# Minibinder mutations at a helical site on Luminal-binding protein 3-like

Target, Luminal-binding protein 3-like from Viridiplantae (possibly a single domain): MVKEAEMFAEEDKKIKESINAKNRFENYVYNMKSTINDKDKLADKIESDDKEMMESALKEAMEWLDDNQKAEKEDFDEKLKELEQVCNPIIKKVYDKSGGARSPSESDDDDDNIHEL

Starting minibinder, 78 residues: SPMSEEEKEAMKKLRISILIIFMLILELIKKISGEEDDAATEKAFKAFKKKLEKMSYAELKKAKKKLEALKKALKKLQ

A model of the two together, with the target as the first chain:
Amino acid sequence: MVKEAEMFAEEDKKIKESINAKNRFENYVYNMKSTINDKDKLADKIESDDKEMMESALKEAMEWLDDNQKAEKEDFDEKLKELEQVCNPIIKKVYDKSGGARSPSESDDDDDNIHEL
Amino acid sequence: SPMSEEEKEAMKKLRISILIIFMLILELIKKISGEEDDAATEKAFKAFKKKLEKMSYAELKKAKKKLEALKKALKKLQ
């Protein structure tokens, strides 16, 4: 009885963890799709090659999700990490170029510098 | 004969797919080595992107298979 109750509780915990990880993965995918396609956010600020790369990564992520609805937490976390490693640097680059807070000290040189030669 | 728009799009999608795998490989290498050199990483990425633009469809498919195998091998070292 005690060991059986502990096994049941552990299985229930794993199911909840998987659902939570799936939700985090889905939320990232949908939020990122919204961000890169909304003109009031970043749609007009992302270089076309970078946007295509993000769109390809997001499409592959959604296709993987469709095929892996019952994956474990670790599988969702790994896929999310890979997606973040593609998308987050691009978002950071866009944010840094627009100056984020438009601090003069750090975004100043982007316009001057590139391909002086 | 000239490439169709569908063939051009397939080539582009294949190059993007390879770039994603390459980016993930570079991140694995940084984690395994413990070294972070973002300038060198960016330079390698840009050079590889230019290299892919010159490759045929057959060369791109071969490169993708090699990079997938490398990614799998690097994951085992992690």

The site is helical. Target M53, A57, V86 and P89 offer nonpolar surface, alongside polar S56 and Q85, acidic D49, E52, E78, E82 and D96, and basic K81, K92 and K93. The binder's first helix supplies most of the starting contacts, and its second and third helices add the rest.

None of these binders has been made or assayed, so all structures and outcomes are computed. Each candidate is built on and compared with the template, the best design up to that point.

## Helices 1 and 2 against target M53 and V86

The I20F candidate underperforms the starting design in silico. Binder I20, on helix 1, rests against target M53 and A57, whereas the phenylalanine variant cannot be placed reliably on the target. A rigid ring may be too large for this space.

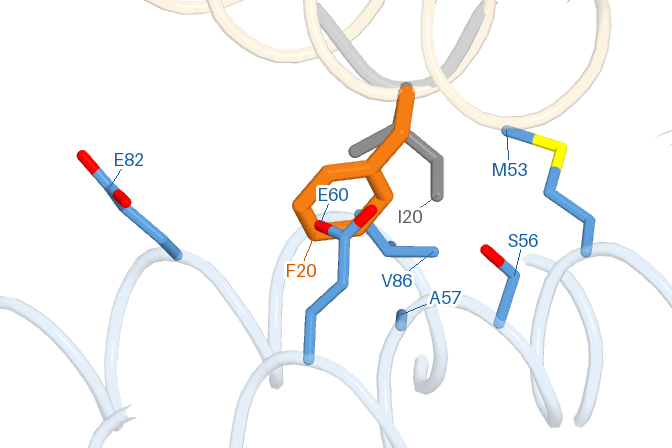
Binder I20F overlaid on the template pose near target M53, A57 and V86, with the old side chain gray, the new one orange and target residues blue. In every panel, a dashed line is a polar contact in that particular model; only those that persist from model to model count as bonds in the text.

L24Y ranks worse than the template. One turn further along the helix, binder L24 lies against target E82. No dependable binding mode emerges with tyrosine, whose bulk plausibly holds the helices apart.

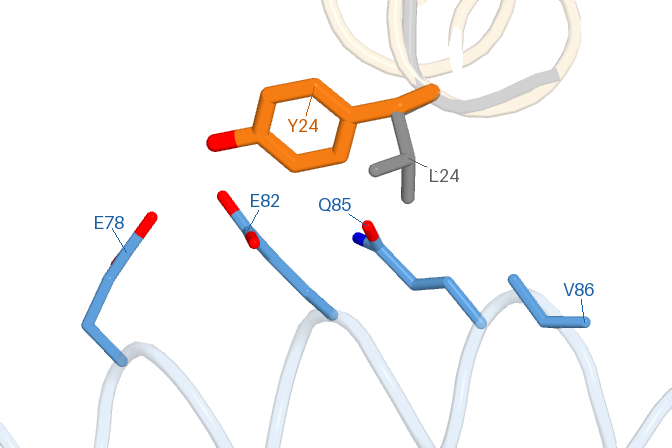
Binder L24Y overlaid on the template pose near target E82, Q85 and V86.

With I16L/M23D/K49S, the design ranks worse. In the template, binder I16 contacts target E52 and M53, binder M23 meets target V86, and binder K49 pairs with target D49. The candidate's placement is uncertain. Putting a carboxylate against valine and removing a salt bridge could each be costly, but their effects cannot be separated.

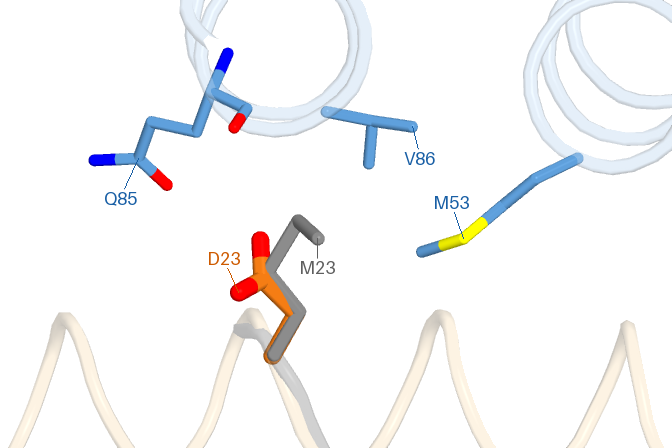
Binder M23D overlaid on the template pose near target M53, Q85 and V86.

F45W underperforms in silico. Binder F45 reaches from helix 2 to target M53, a typical aromatic–methionine pairing. The tryptophan variant has no well-defined pose, perhaps because the larger ring fits poorly.

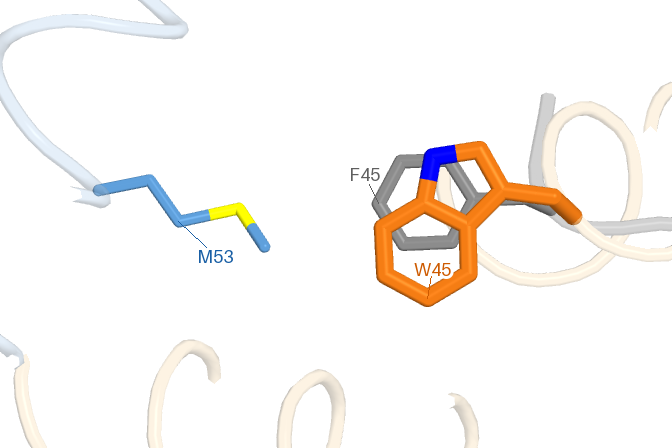
Binder F45W beside target M53.

The I20R/L24D/E27D combination ranks below the template. It puts charges in place of the binder's nonpolar contacts with target M53, A57 and E82, and shortens the side chain touching target Q85. No reliable complex is predicted. Burying arginine and bringing aspartate close to target E82 are both possible causes.

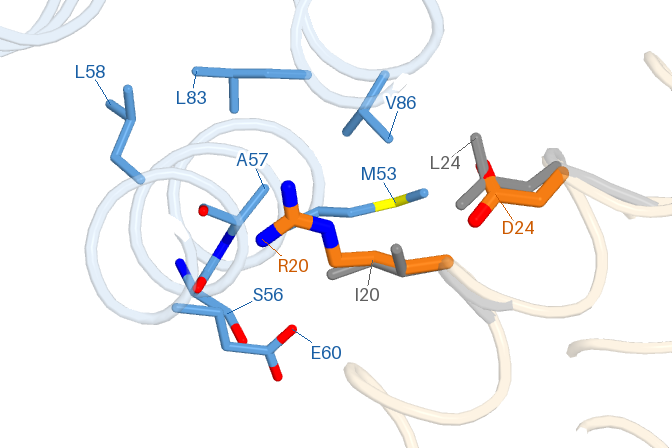
Binder I20R and L24D overlaid on the template pose near target M53, A57 and V86.

## The contact with target Q85

E27Q outperforms the starting design in silico and becomes the template. Binder residue 27 lies against target Q85 both before and after the mutation. Binder L24 gains contact with target V86, and binder K49 now nestles against target D49. Glutamine keeps the reach of glutamate without its charge, which probably makes partial burial easier.

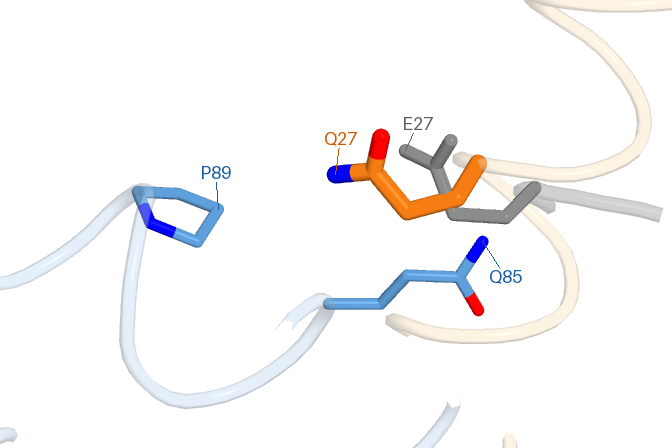
Binder E27Q beside target Q85 and P89.

## Helix 2 against target K93 and M53

E42H leaves the ranking essentially unchanged and is not retained. Binder E42 forms a salt bridge with target K93, while histidine finds no lasting partner. The packing of binder K49 against target D49 also lapses. The bridge to K93 appears to contribute little, as is common for ion pairs exposed to water.

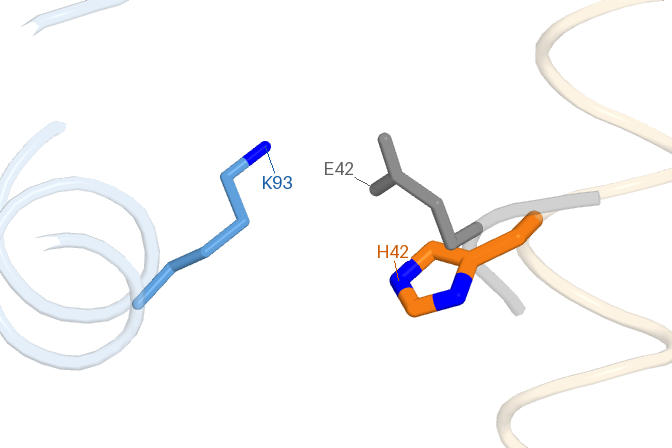
Binder E42H beside target K93.

On the Q27 template, F45W ranks worse. Tryptophan keeps the contact with target M53, and target Q85 gains packing from binder L24 and a hydrogen bond to its backbone from binder Q27. However, binder I20 loses target S56, and binder K49 no longer packs against target D49. Both tryptophan candidates are consistent with a larger ring disturbing the fit around it.

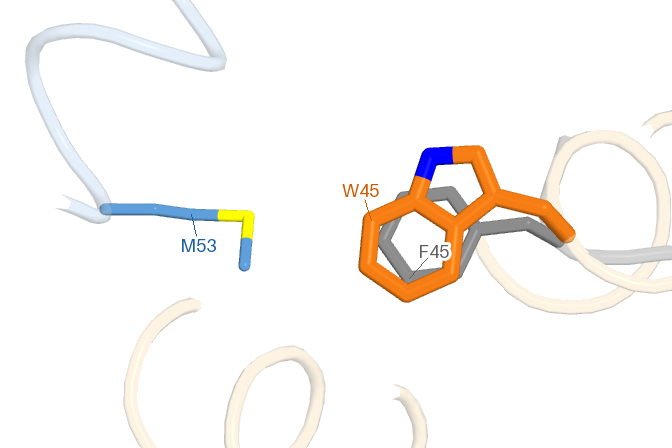
Binder F45W beside target M53, with the template overlaid on the candidate's pose.

## Target E82 and its surroundings

L24N outperforms the template in silico by a wide margin and replaces it. Leucine makes nonpolar contact with target E82 and V86, whereas asparagine hydrogen-bonds to target Q85 and the backbone of E82. Binder I20 now reaches target V86 and binder Q78 hydrogen-bonds to target K81, although binder M23 leaves target M53. A compact, neutral amide seems well suited to this partly polar surface.

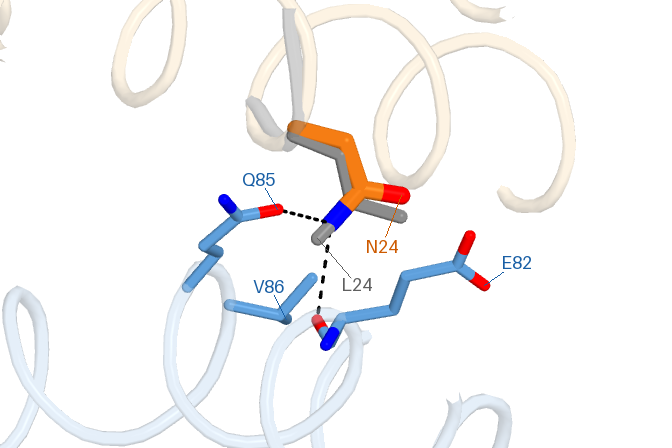
Binder L24N beside target E82, Q85 and V86, with the template overlaid on the candidate's pose.

## The flanks of helices 1 and 2

K50A ranks about level with the template, which stays in place. Neither lysine nor alanine at this helix 2 position touches the target consistently, so the mutation presumably has little to disturb.

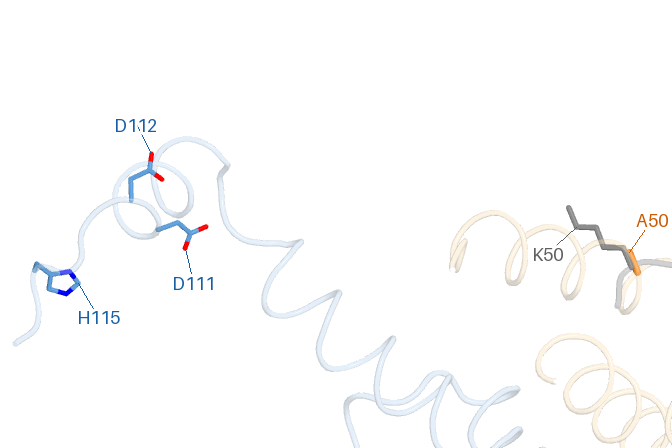
Binder K50A with target D111, D112 and H115.

Q27E/K46E/A58E ranks far worse. Binder residue 27 still lies against target Q85 and P89, binder residues 46 and 58 have no stable target contact before or after, and binder M23 regains target M53. These contacts do not explain the drop. Restoring the charge at 27 may contribute, given the E27Q result, as may extra negative charge facing an acidic target.

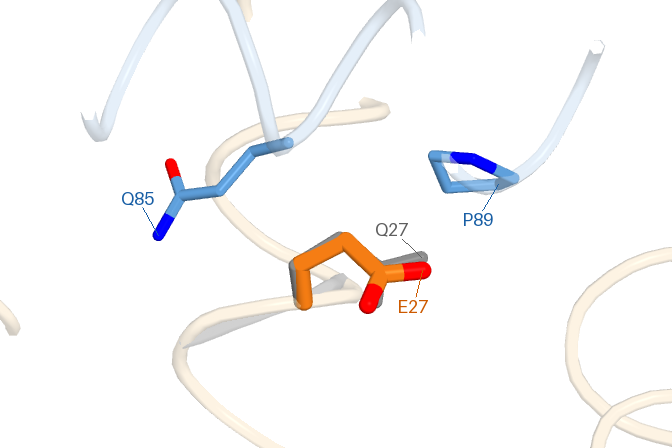
Binder Q27E beside target Q85 and P89.

K49R underperforms heavily in silico. Binder K49 both packs against and forms a salt bridge with target D49. The arginine variant adopts a different pose, pairing instead with target E11 and D12. Conserving the charge does not preserve the modelled binding mode, perhaps because the broad guanidinium group favors another arrangement of acids.

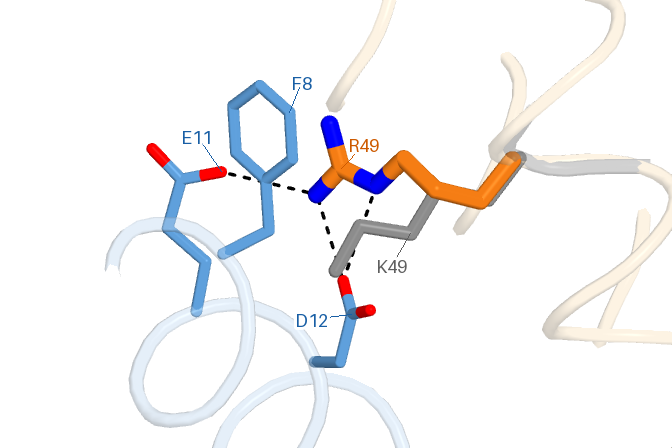
Binder K49R beside target F8, E11 and D12, with the template overlaid on the candidate's pose.

## Helix 1 along target K81 and Q85

The N24I/K31E/K61E candidate ranks better, and all three mutations pass into the template. Binder I24 trades the hydrogen bonds of asparagine for packing across target E82, Q85 and V86. Binder K31 has no steady partner, but E31 forms a salt bridge with target K81 and a hydrogen bond with target Q85. Binder residue 61 remains out of contact.

Elsewhere, binder K75 gains packing against target E82, binder I16 loses target M53, and binder I20 and M23 lose target V86. Charge complementarity at 31 and a snug fit at 24 are both reasonable explanations, but neither mutation is isolated.

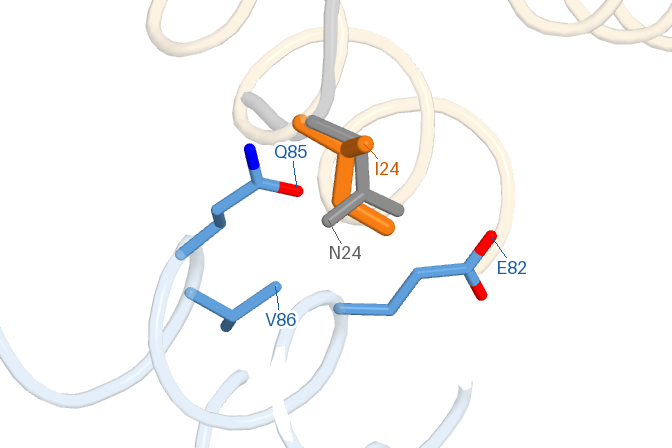
Binder N24I beside target E82, Q85 and V86.

## The edges of the interface

I16V/S17E/L28R ranks much worse than the template. Beforehand, binder I16 only grazes target E52, M53 and S56, binder L28 only grazes target K81 and Q85, and binder S17 has no regular partner. The candidate docks differently, with binder V16 against target E26 and Y30, binder E17 near the like charge of target E26, and binder R28 unengaged. Mutations at lightly involved positions can therefore shift the whole predicted pose, though which is responsible here is unclear.

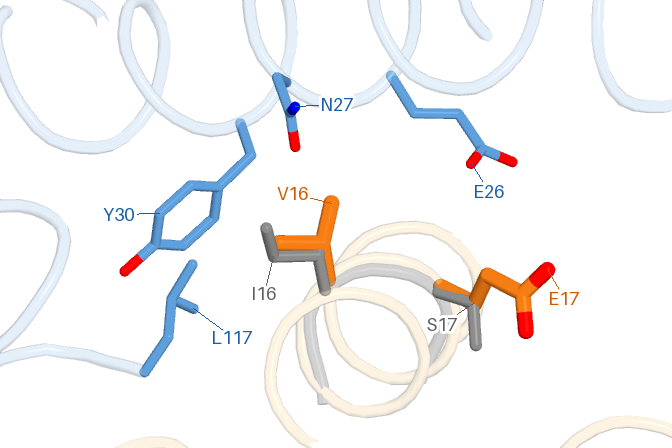
Binder I16V and S17E near target E26, N27 and Y30, with the template overlaid on the candidate's pose.

K12R/E31L/K75M underperforms in silico. Binder R12 preserves the salt bridge to target E52, but binder L31 merely brushes target K81 and Q85, without the polar bonds of glutamate. On helix 3, binder M75 lies against target E78, K81 and E82, giving up lysine's salt bridges to the acids. Added packing by binder I16 and K71 accompanies a loss of packing by binder K49. The result suggests that nonpolar contact substitutes poorly for charge pairing here.

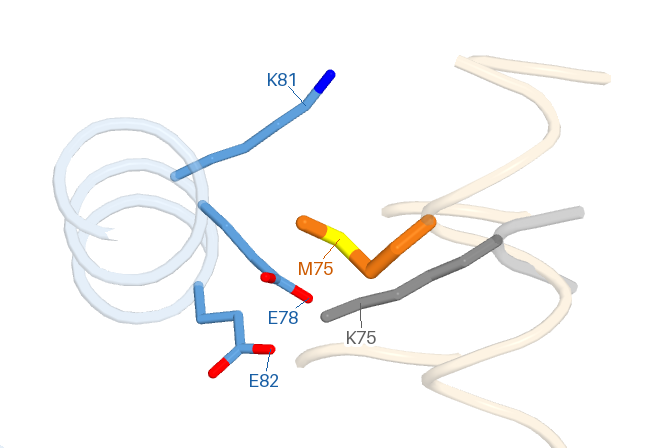
Binder K75M beside target E78, K81 and E82.

For I20T/E31S/D38G, the ranking is worse. Binder T20 contacts target V86 in place of M53, S56 and A57, and binder S31 no longer engages target K81 or Q85. Binder G38 loses a salt bridge to target K92, along with an unfavorable approach to target D96. Binder I16 gains contact with target D49, E52 and M53, while binder K49 loses its packing. The smaller side chains probably surrender too much, and glycine may also weaken helix 2.

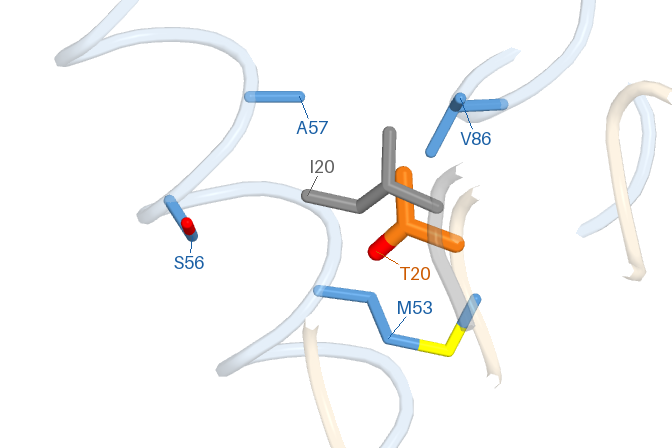
Binder I20T beside target M53, S56, A57 and V86.

## What the target wants from a binder

The best design carries L24I/E27Q/K31E/K61E relative to the start. It ranks far better than the starting design, and its interface is predicted with confidence.

Final sequence: SPMSEEEKEAMKKLRISILIIFMIILQLIKEISGEEDDAATEKAFKAFKKKLEKMSYAELEKAKKKLEALKKALKKLQ

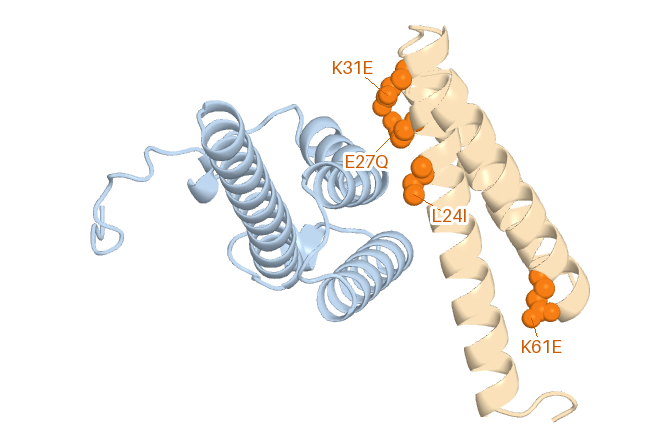
The final complex, with the target pale blue, the binder pale orange and side chains that differ from the start as orange spheres.

The predictions favor moderately sized nonpolar residues around target M53: isoleucine at binder 20, which also covers target S56 and A57, and phenylalanine at binder 45. Binder 24 suits a compact, uncharged side chain against target E82, Q85 and V86, either asparagine for hydrogen bonding or, alongside E31 and E61, isoleucine for packing. At binder 27, neutral glutamine is preferred to glutamate against target Q85 and P89.

Complementary charges surround this core in the model. Binder K12 meets target E52, binder K49 meets target D49, and binder K71 and K75 meet target E82, with K75 also reaching target E78. Binder E31 pairs with target K81, and binder D38 with target K92. Most of these pairs are varied only in combination or not at all, so their individual value is uncertain. Binder 42 and 50 tolerate the substitutions tried.

The predictions argue against aromatic bulk at binder 20 and 24, tryptophan at 45 and arginine at 49. On the weaker evidence of combined mutations, they also disfavor charges at binder 20, 23 and 24, and the removal of the charge pairs at 31 and 75.